Client: A methionine lying among histidines stands out at this site on the target, a copper(I)-binding protein from Gammaproteobacteria. The target sequence is: MKYCSSLLGLALGLSSLSAFANVDLHDAYARAMPPSAPNSAAFMTLENTTSNNISLISATSPAAGKVELHSHVMHDGLMKMRQVKEIEVPANGKVVLEPGGLHVMFFDLASPMKEGNEVLLSLTFSDGSKINQNIPVKKIMMGKMHKHKSKDHH

The starting binder, with two helices, is: DDDEEDEYFYKILEYILEQLLDILEELFDEVSQIAKYYEDKDPEIAKILKMIQYILMDLIFQIESILINQ

In silico complex, binder last:
Amino acid sequence: MKYCSSLLGLALGLSSLSAFANVDLHDAYARAMPPSAPNSAAFMTLENTTSNNISLISATSPAAGKVELHSHVMHDGLMKMRQVKEIEVPANGKVVLEPGGLHVMFFDLASPMKEGNEVLLSLTFSDGSKINQNIPVKKIMMGKMHKHKSKDHH
Amino acid sequence: DDDEEDEYFYKILEYILEQLLDILEELFDEVSQIAKYYEDKDPEIAKILKMIQYILMDLIFQIESILINQ
């Protein structure tokens, strides 16, 4: 019966939530926020192993009423967050979304961003591919901030 | 250029920034509650408080950037 092969494909689909993207998602998390916070952000590394530039063009989550792509930019000597239309992931390269830099911004949270919870994040890329992944809600691990920075910066 | 002196002042800076981060998160939570209270009572005050929330979140992220990278 040929339909048994289709059922096996369905079972594998449950274990491979991010199988449809040419961009790989690494180290993704949503920032835990105080209980009354109406906003939060997600941070991650995006890696592009293809020979074409690919951009992150939109994001959604059922945890938020609106999700935007943001960056910190220098304006009149001050760093300010601002919305960007896309985040490019260079061919054979990566981009890091991190506090103080590029990030995914959550607005109008449906429930508190509580440490230990997960949120579903859906990313859409310029090549039409998508990532849908549950990411943990957490804070930065404080005890290793010095050790994380190497002295590679001459 | 003493490594022990640099480590000492960096630990003080790290401690100060962690304390500031805690204070800013508490303030962000309080401003968020007040903004919610005014949404139906005075939308113009709520709008200003939401701008303050955004500024506080921005500061929180910048302090975290320092703590991660420095």

Consultant: All structures and outcomes here are computed, with none measured. Each variant is compared with the incumbent, the best design so far. Mutations are always in the binder, and the residues they contact are the target's.

Client: Is binding better with tyrosine in place of Asp29 and tryptophan in place of Phe61?

Consultant: No, it is predicted to be far worse, with no reliable pose. In the incumbent, Asp29 hydrogen-bonds to Ser36, while Phe61 nestles against Ala41, Phe43, His72 and Met81. Either larger ring might crowd its site.

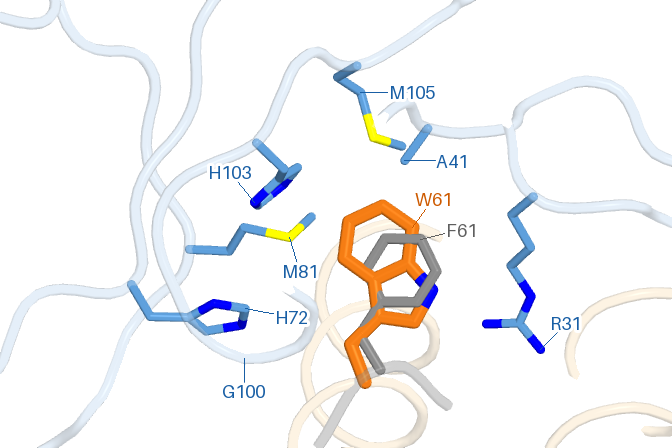
Tryptophan in place of Phe61 near the target's Ala41, His72 and Met81, with the old side chain gray, the new orange and target residues blue. Only one of the repeated predictions is pictured each time, with dashes for its possible hydrogen bonds; only those that persist from model to model count as bonds in the text.

Client: How do glutamine in place of Tyr10, threonine in place of Phe61 and tyrosine in place of Gln62 affect the favourability of binding?

Consultant: It falls steeply in the prediction, and the placement is uncertain. Tyr10 normally hydrogen-bonds to His146, and Gln62 rests on Met79. Small, polar threonine may underfill the hydrophobic space at 61, though it isn't isolated.

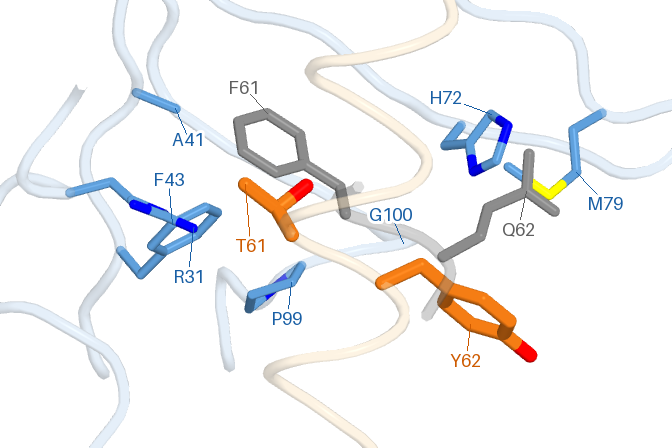
Threonine in place of Phe61 and tyrosine in place of Gln62, near Phe43, His72 and Met79.

Client: Would a variant with asparagine in place of Asp58 and leucine in place of Asn69 bind less well?

Consultant: No, about as well, by prediction. Position 58 keeps Met81 but loses its hydrogen bond to His72, which seems dispensable. Neither residue at 69 makes lasting contact.

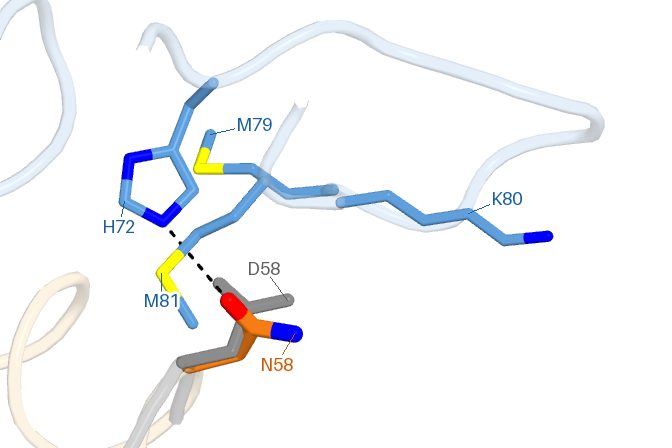
Asparagine in place of Asp58, near His72 and Met81.

Client: Are histidine in place of Tyr10 and asparagine in place of Phe28 favourable?

Consultant: No, they are predicted to be unfavourable. Position 10 lets go of His146. Phe28 covers Met33, Ala37 and Pro38, whereas asparagine only grazes the first two. New contacts from the binder's Met57 and Gln62 apparently don't compensate.

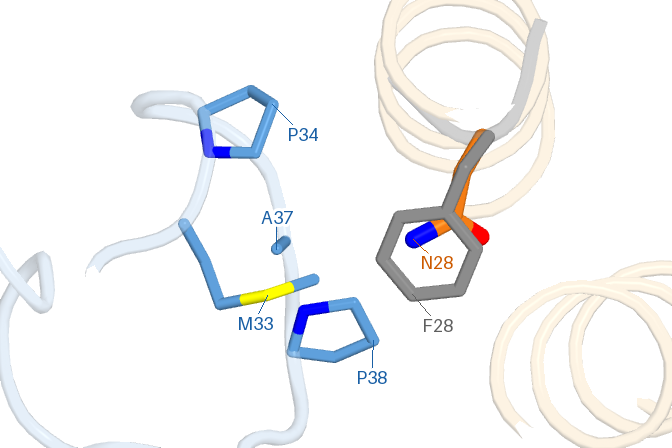
Asparagine in place of Phe28, near Met33, Ala37 and Pro38.

Client: Hypothetically, would proline in place of Met57 and glutamine in place of Glu64 make binding worse or better?

Consultant: Far worse, as modelled, with no dependable pose. Met57 lies against Asn39, Met81 and Met105, and proline could distort its helix. Glutamine also lacks the charge for Glu64's salt bridge to Arg31.

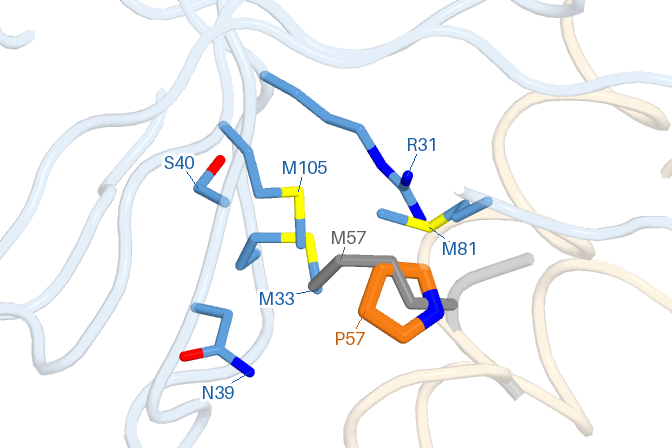
Proline in place of Met57, near Asn39, Met81 and Met105.

Client: Is binding better with phenylalanine in place of Tyr54 and histidine in place of Gln70?

Consultant: Not better; it is predicted to be about unchanged. The ring at 54 still meets the target's His70 and Met81, but loses Phe107 and the hydrogen bond to that histidine. The hydroxyl therefore looks optional. The binder's position 70 stays peripheral.

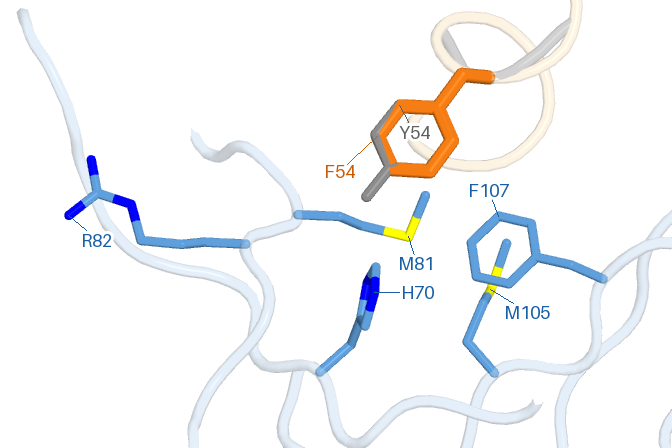
Phenylalanine in place of Tyr54, near the target's His70, Met81 and Phe107.

Client: What happens to favourability with tryptophan in place of both Leu21 and Ile60, and lysine in place of Asn69?

Consultant: The computed favourability goes down. Trp21 reaches Met142 and Trp60 meets Arg31, Met33 and Pro34, where the old residues made only glancing contacts. Lys69 holds nothing. However, Glu25 loses its salt bridge to Arg31, Phe61 leaves His72 and Tyr10 leaves His146, so the bulk may displace useful interactions.

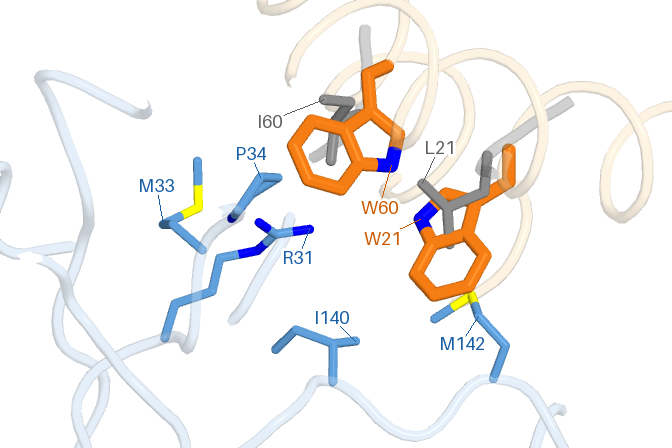
Tryptophan in place of Leu21 and Ile60, near Arg31, Met33, Pro34 and Met142.

Client: Would tryptophan in place of Phe28 and phenylalanine in place of Gln70 bind less well?

Consultant: Yes, less well, in the model. Trp28 keeps Met33 and Ala37 but trades Pro38 for Pro34, perhaps fitting this loop less neatly. Phe70 finds no stable partner, and Tyr10 slips off His146.

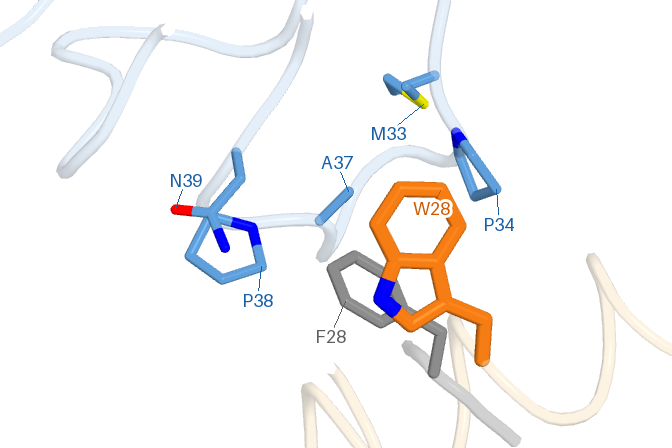
Tryptophan in place of Phe28, near Met33, Pro34, Ala37 and Pro38.

Client: Is it favourable to put threonine in place of Glu14 and alanine in place of Glu64?

Consultant: No, strongly unfavourable by prediction, with no trustworthy pose. Glu14 only brushes the target, whereas Glu64 pairs with Arg31 and rests against Pro99 and Ile140. That makes alanine the likelier cause.

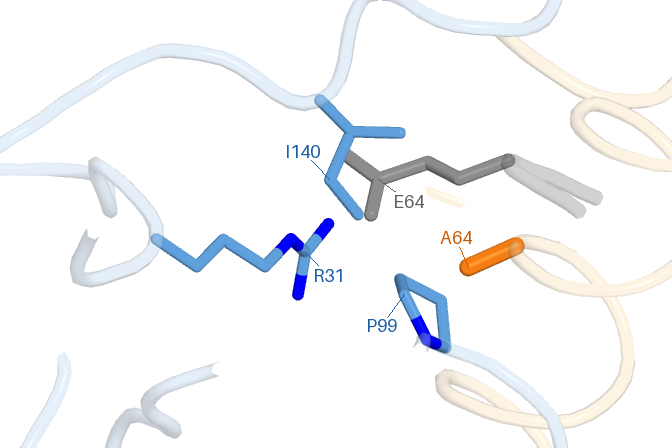
Alanine in place of Glu64, near Arg31, Pro99 and Ile140.

Client: Would phenylalanine in place of Glu14 and tyrosine in place of Gln62 make things worse or better?

Consultant: Neither, as computed. Phe14 has no lasting contact, and Tyr62 sits on Met79 as glutamine does. This tolerance points suspicion toward positions 61 and 64 in the earlier variants that also changed 62 or 14.

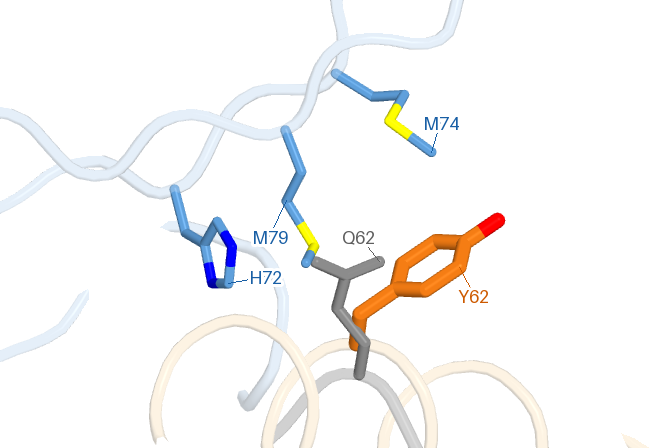
Tyrosine in place of Gln62, near Met79.

Client: Is binding better with aspartate in place of Phe61 and valine in place of Glu64?

Consultant: No, the prediction is far worse, without a credible pose. Aspartate brings charge to the hydrophobic spot beside Phe43, while valine removes the charge facing Arg31. Either mismatch could suffice.

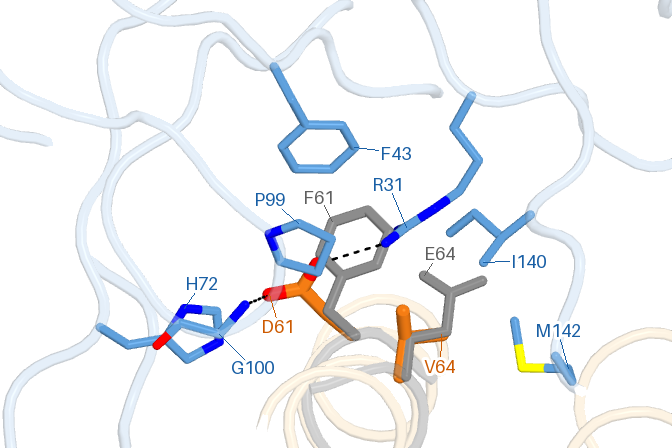
Aspartate in place of Phe61 and valine in place of Glu64, near Arg31, Phe43 and His72.

Client: How is favourability affected by lysine in place of Glu18 and leucine in place of Ile60?

Consultant: It is essentially unaffected in the model. Lys18 turns a glancing contact with Met142 into packing and a hydrogen bond to its backbone, while position 60 still just skims Arg31. Losing Tyr10's packing on His146 and Gln33's on Ser36 may offset that.

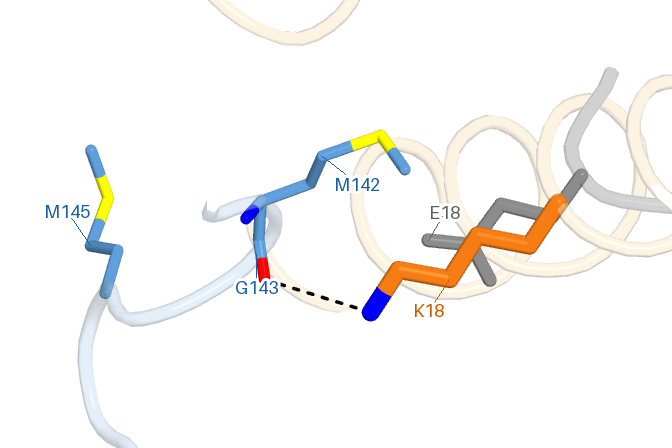
Lysine in place of Glu18, near Met142.

Client: Would leucine in place of Asp29, phenylalanine in place of Leu67 and glutamine in place of Ile68 bind less well?

Consultant: Yes, weaker binding is expected. Leu29 still touches Pro34 and Ser36 but cannot hydrogen-bond to the serine. Gln68 exchanges packing against Pro99 and Ile140 for a hydrogen bond to the target's Tyr29. Phe67 gains packing with Met142 and Met145, seemingly too little in return.

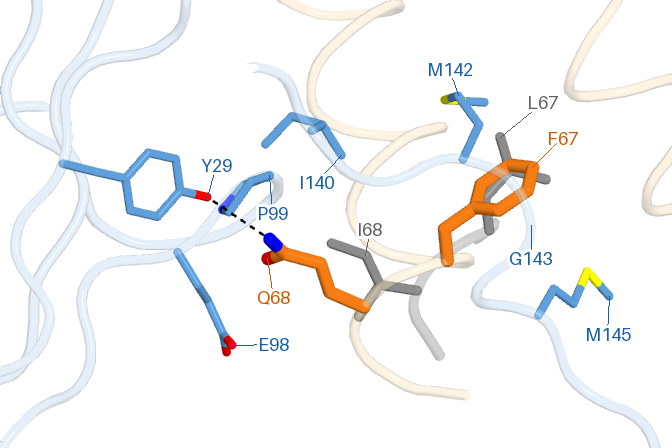
Glutamine in place of Ile68 and phenylalanine in place of Leu67, near the target's Tyr29, Pro99, Met142 and Met145.

Client: Are leucine in place of Glu14, glutamine in place of Ser32 and glycine in place of Phe61 favourable?

Consultant: No, they are predicted to be very unfavourable, and no convincing pose emerges. Glycine would empty the space beside Phe43 and loosen the helix. Glutamine might also crowd Ser36, which Ser32 touches.

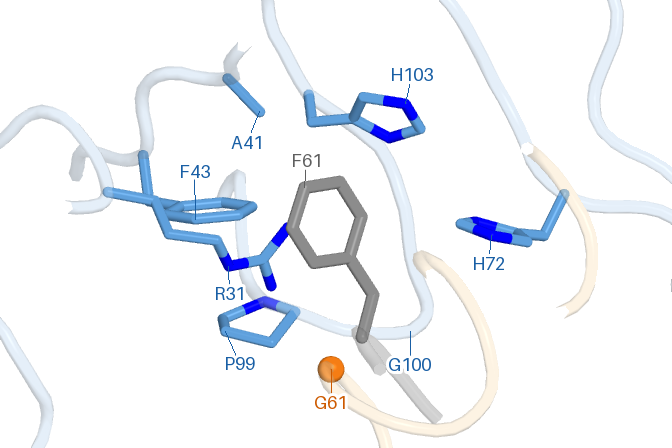
Glycine in place of Phe61, near Ala41, Phe43 and His72.

Client: Hypothetically, would lysine in place of Gln33 and tryptophan in place of Tyr54 be worse or better?

Consultant: Better, by prediction, and this variant becomes the incumbent. Trp54 gives up the hydrogen bond to the target's His70 but keeps packing there and on Met81 and Phe107, and adds Met105. Lys33 touches Ser36 as before. The broader ring is the likelier contributor, though it isn't tested alone.

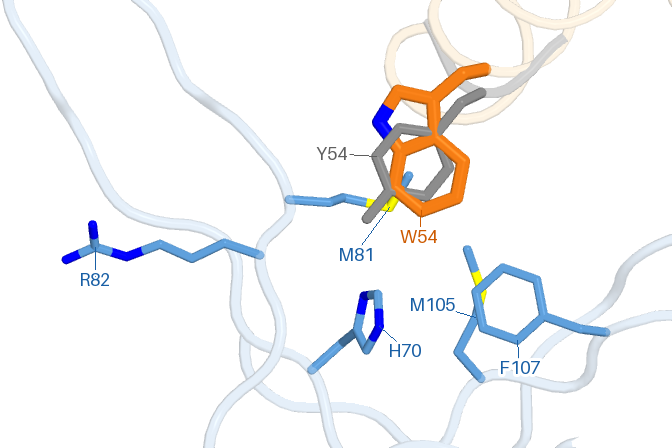
Tryptophan in place of Tyr54, near the target's His70, Met81, Met105 and Phe107.

Client: Is binding better still with phenylalanine in place of Met57 and leucine in place of Phe61?

Consultant: Better, yes, as modelled, so both are carried forward. Met57 touches Asn39 and Met105 in the incumbent; Phe57 spans Met33, Ser40, Met81 and Met105. Leu61 keeps Phe43 and His72 but releases Ala41 and Met81. The two may share the space better, and position 61 evidently needn't be aromatic.

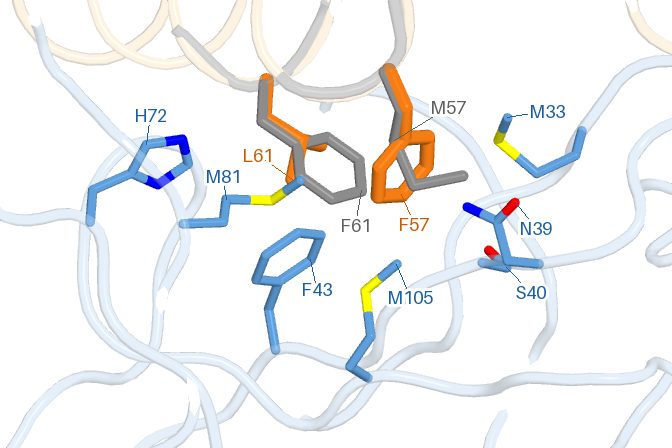
Leucine in place of Phe61 and phenylalanine in place of Met57, near Met33, Phe43, His72, Met81 and Met105.

Client: What do arginine in place of Glu25 and glutamate in place of Ser32 do to favourability?

Consultant: It drops sharply in the prediction, leaving no reliable pose. Glu25 forms salt bridges with Arg31 and Lys139, so arginine would probably be repelled. Glutamate may also be too large beside Ser36.

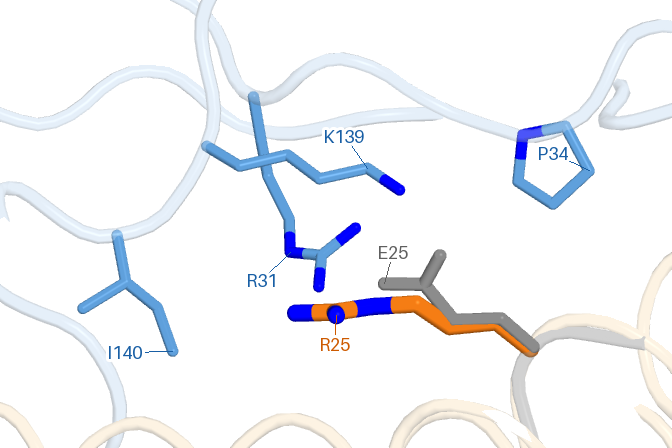
Arginine in place of Glu25, laid onto the earlier design's pose, near Arg31 and Lys139.

Client: Would aspartate in place of Glu25, tyrosine in place of Phe28 and serine in place of Asp58 bind less well?

Consultant: No, this variant is predicted to bind better and becomes the incumbent. Asp25 keeps both salt bridges, Tyr28 covers Met33, Ala37 and Pro38, and Ser58 retains Met81 and the hydrogen bond to His72. Phe57 additionally reaches Ala41, but such similar contacts don't clearly explain the gain.

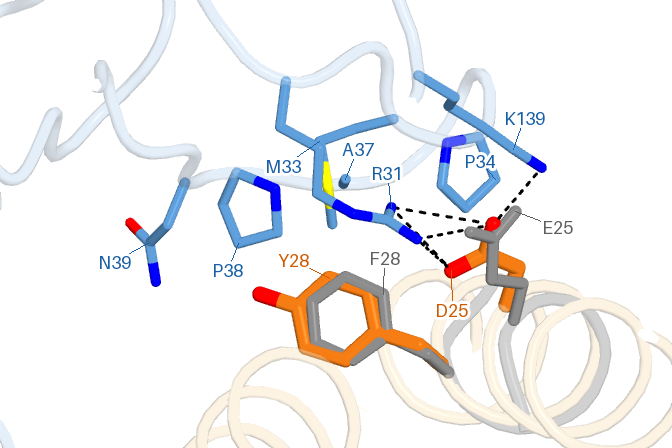
Tyrosine in place of Phe28 and aspartate in place of Glu25, near Arg31, Met33, Pro38 and Lys139.

Client: Which design is best overall?

Consultant: That one, carrying Asp25, Tyr28, Lys33, Trp54, Phe57, Ser58 and Leu61. It is predicted to bind far better than the start, with a confidently modelled interface. Its sequence is: DDDEEDEYFYKILEYILEQLLDILDELYDEVSKIAKYYEDKDPEIAKILKMIQWILFSLILQIESILINQ

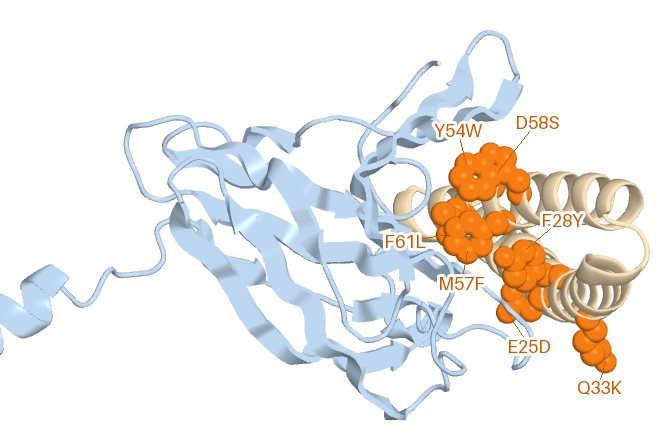
The final complex, with the target pale blue, the binder pale orange and side chains that differ from the start as orange spheres.

Client: So what does this target want from a binder?

Consultant: The predictions favour a hydrophobic face on the second helix: tryptophan at 54 and phenylalanine at 57 over the target's Met81 and Met105, leucine at 61 against Phe43 and His72, and isoleucine at 68 on Pro99. They favour acids at 25 and 64 facing Arg31, with 25 also reaching Lys139. Along the target's loop from Met33 to Pro38, they favour a single aromatic ring at 28, aspartate at 29 and serine at 32. Positions 14, 58 and 62 look more tolerant.

They disfavour removing or reversing those acidic charges, proline at 57, tiny, polar or oversized residues at 61, and tryptophans at 21 and 60 together. Because the mutations come in groups, each preference is an inference.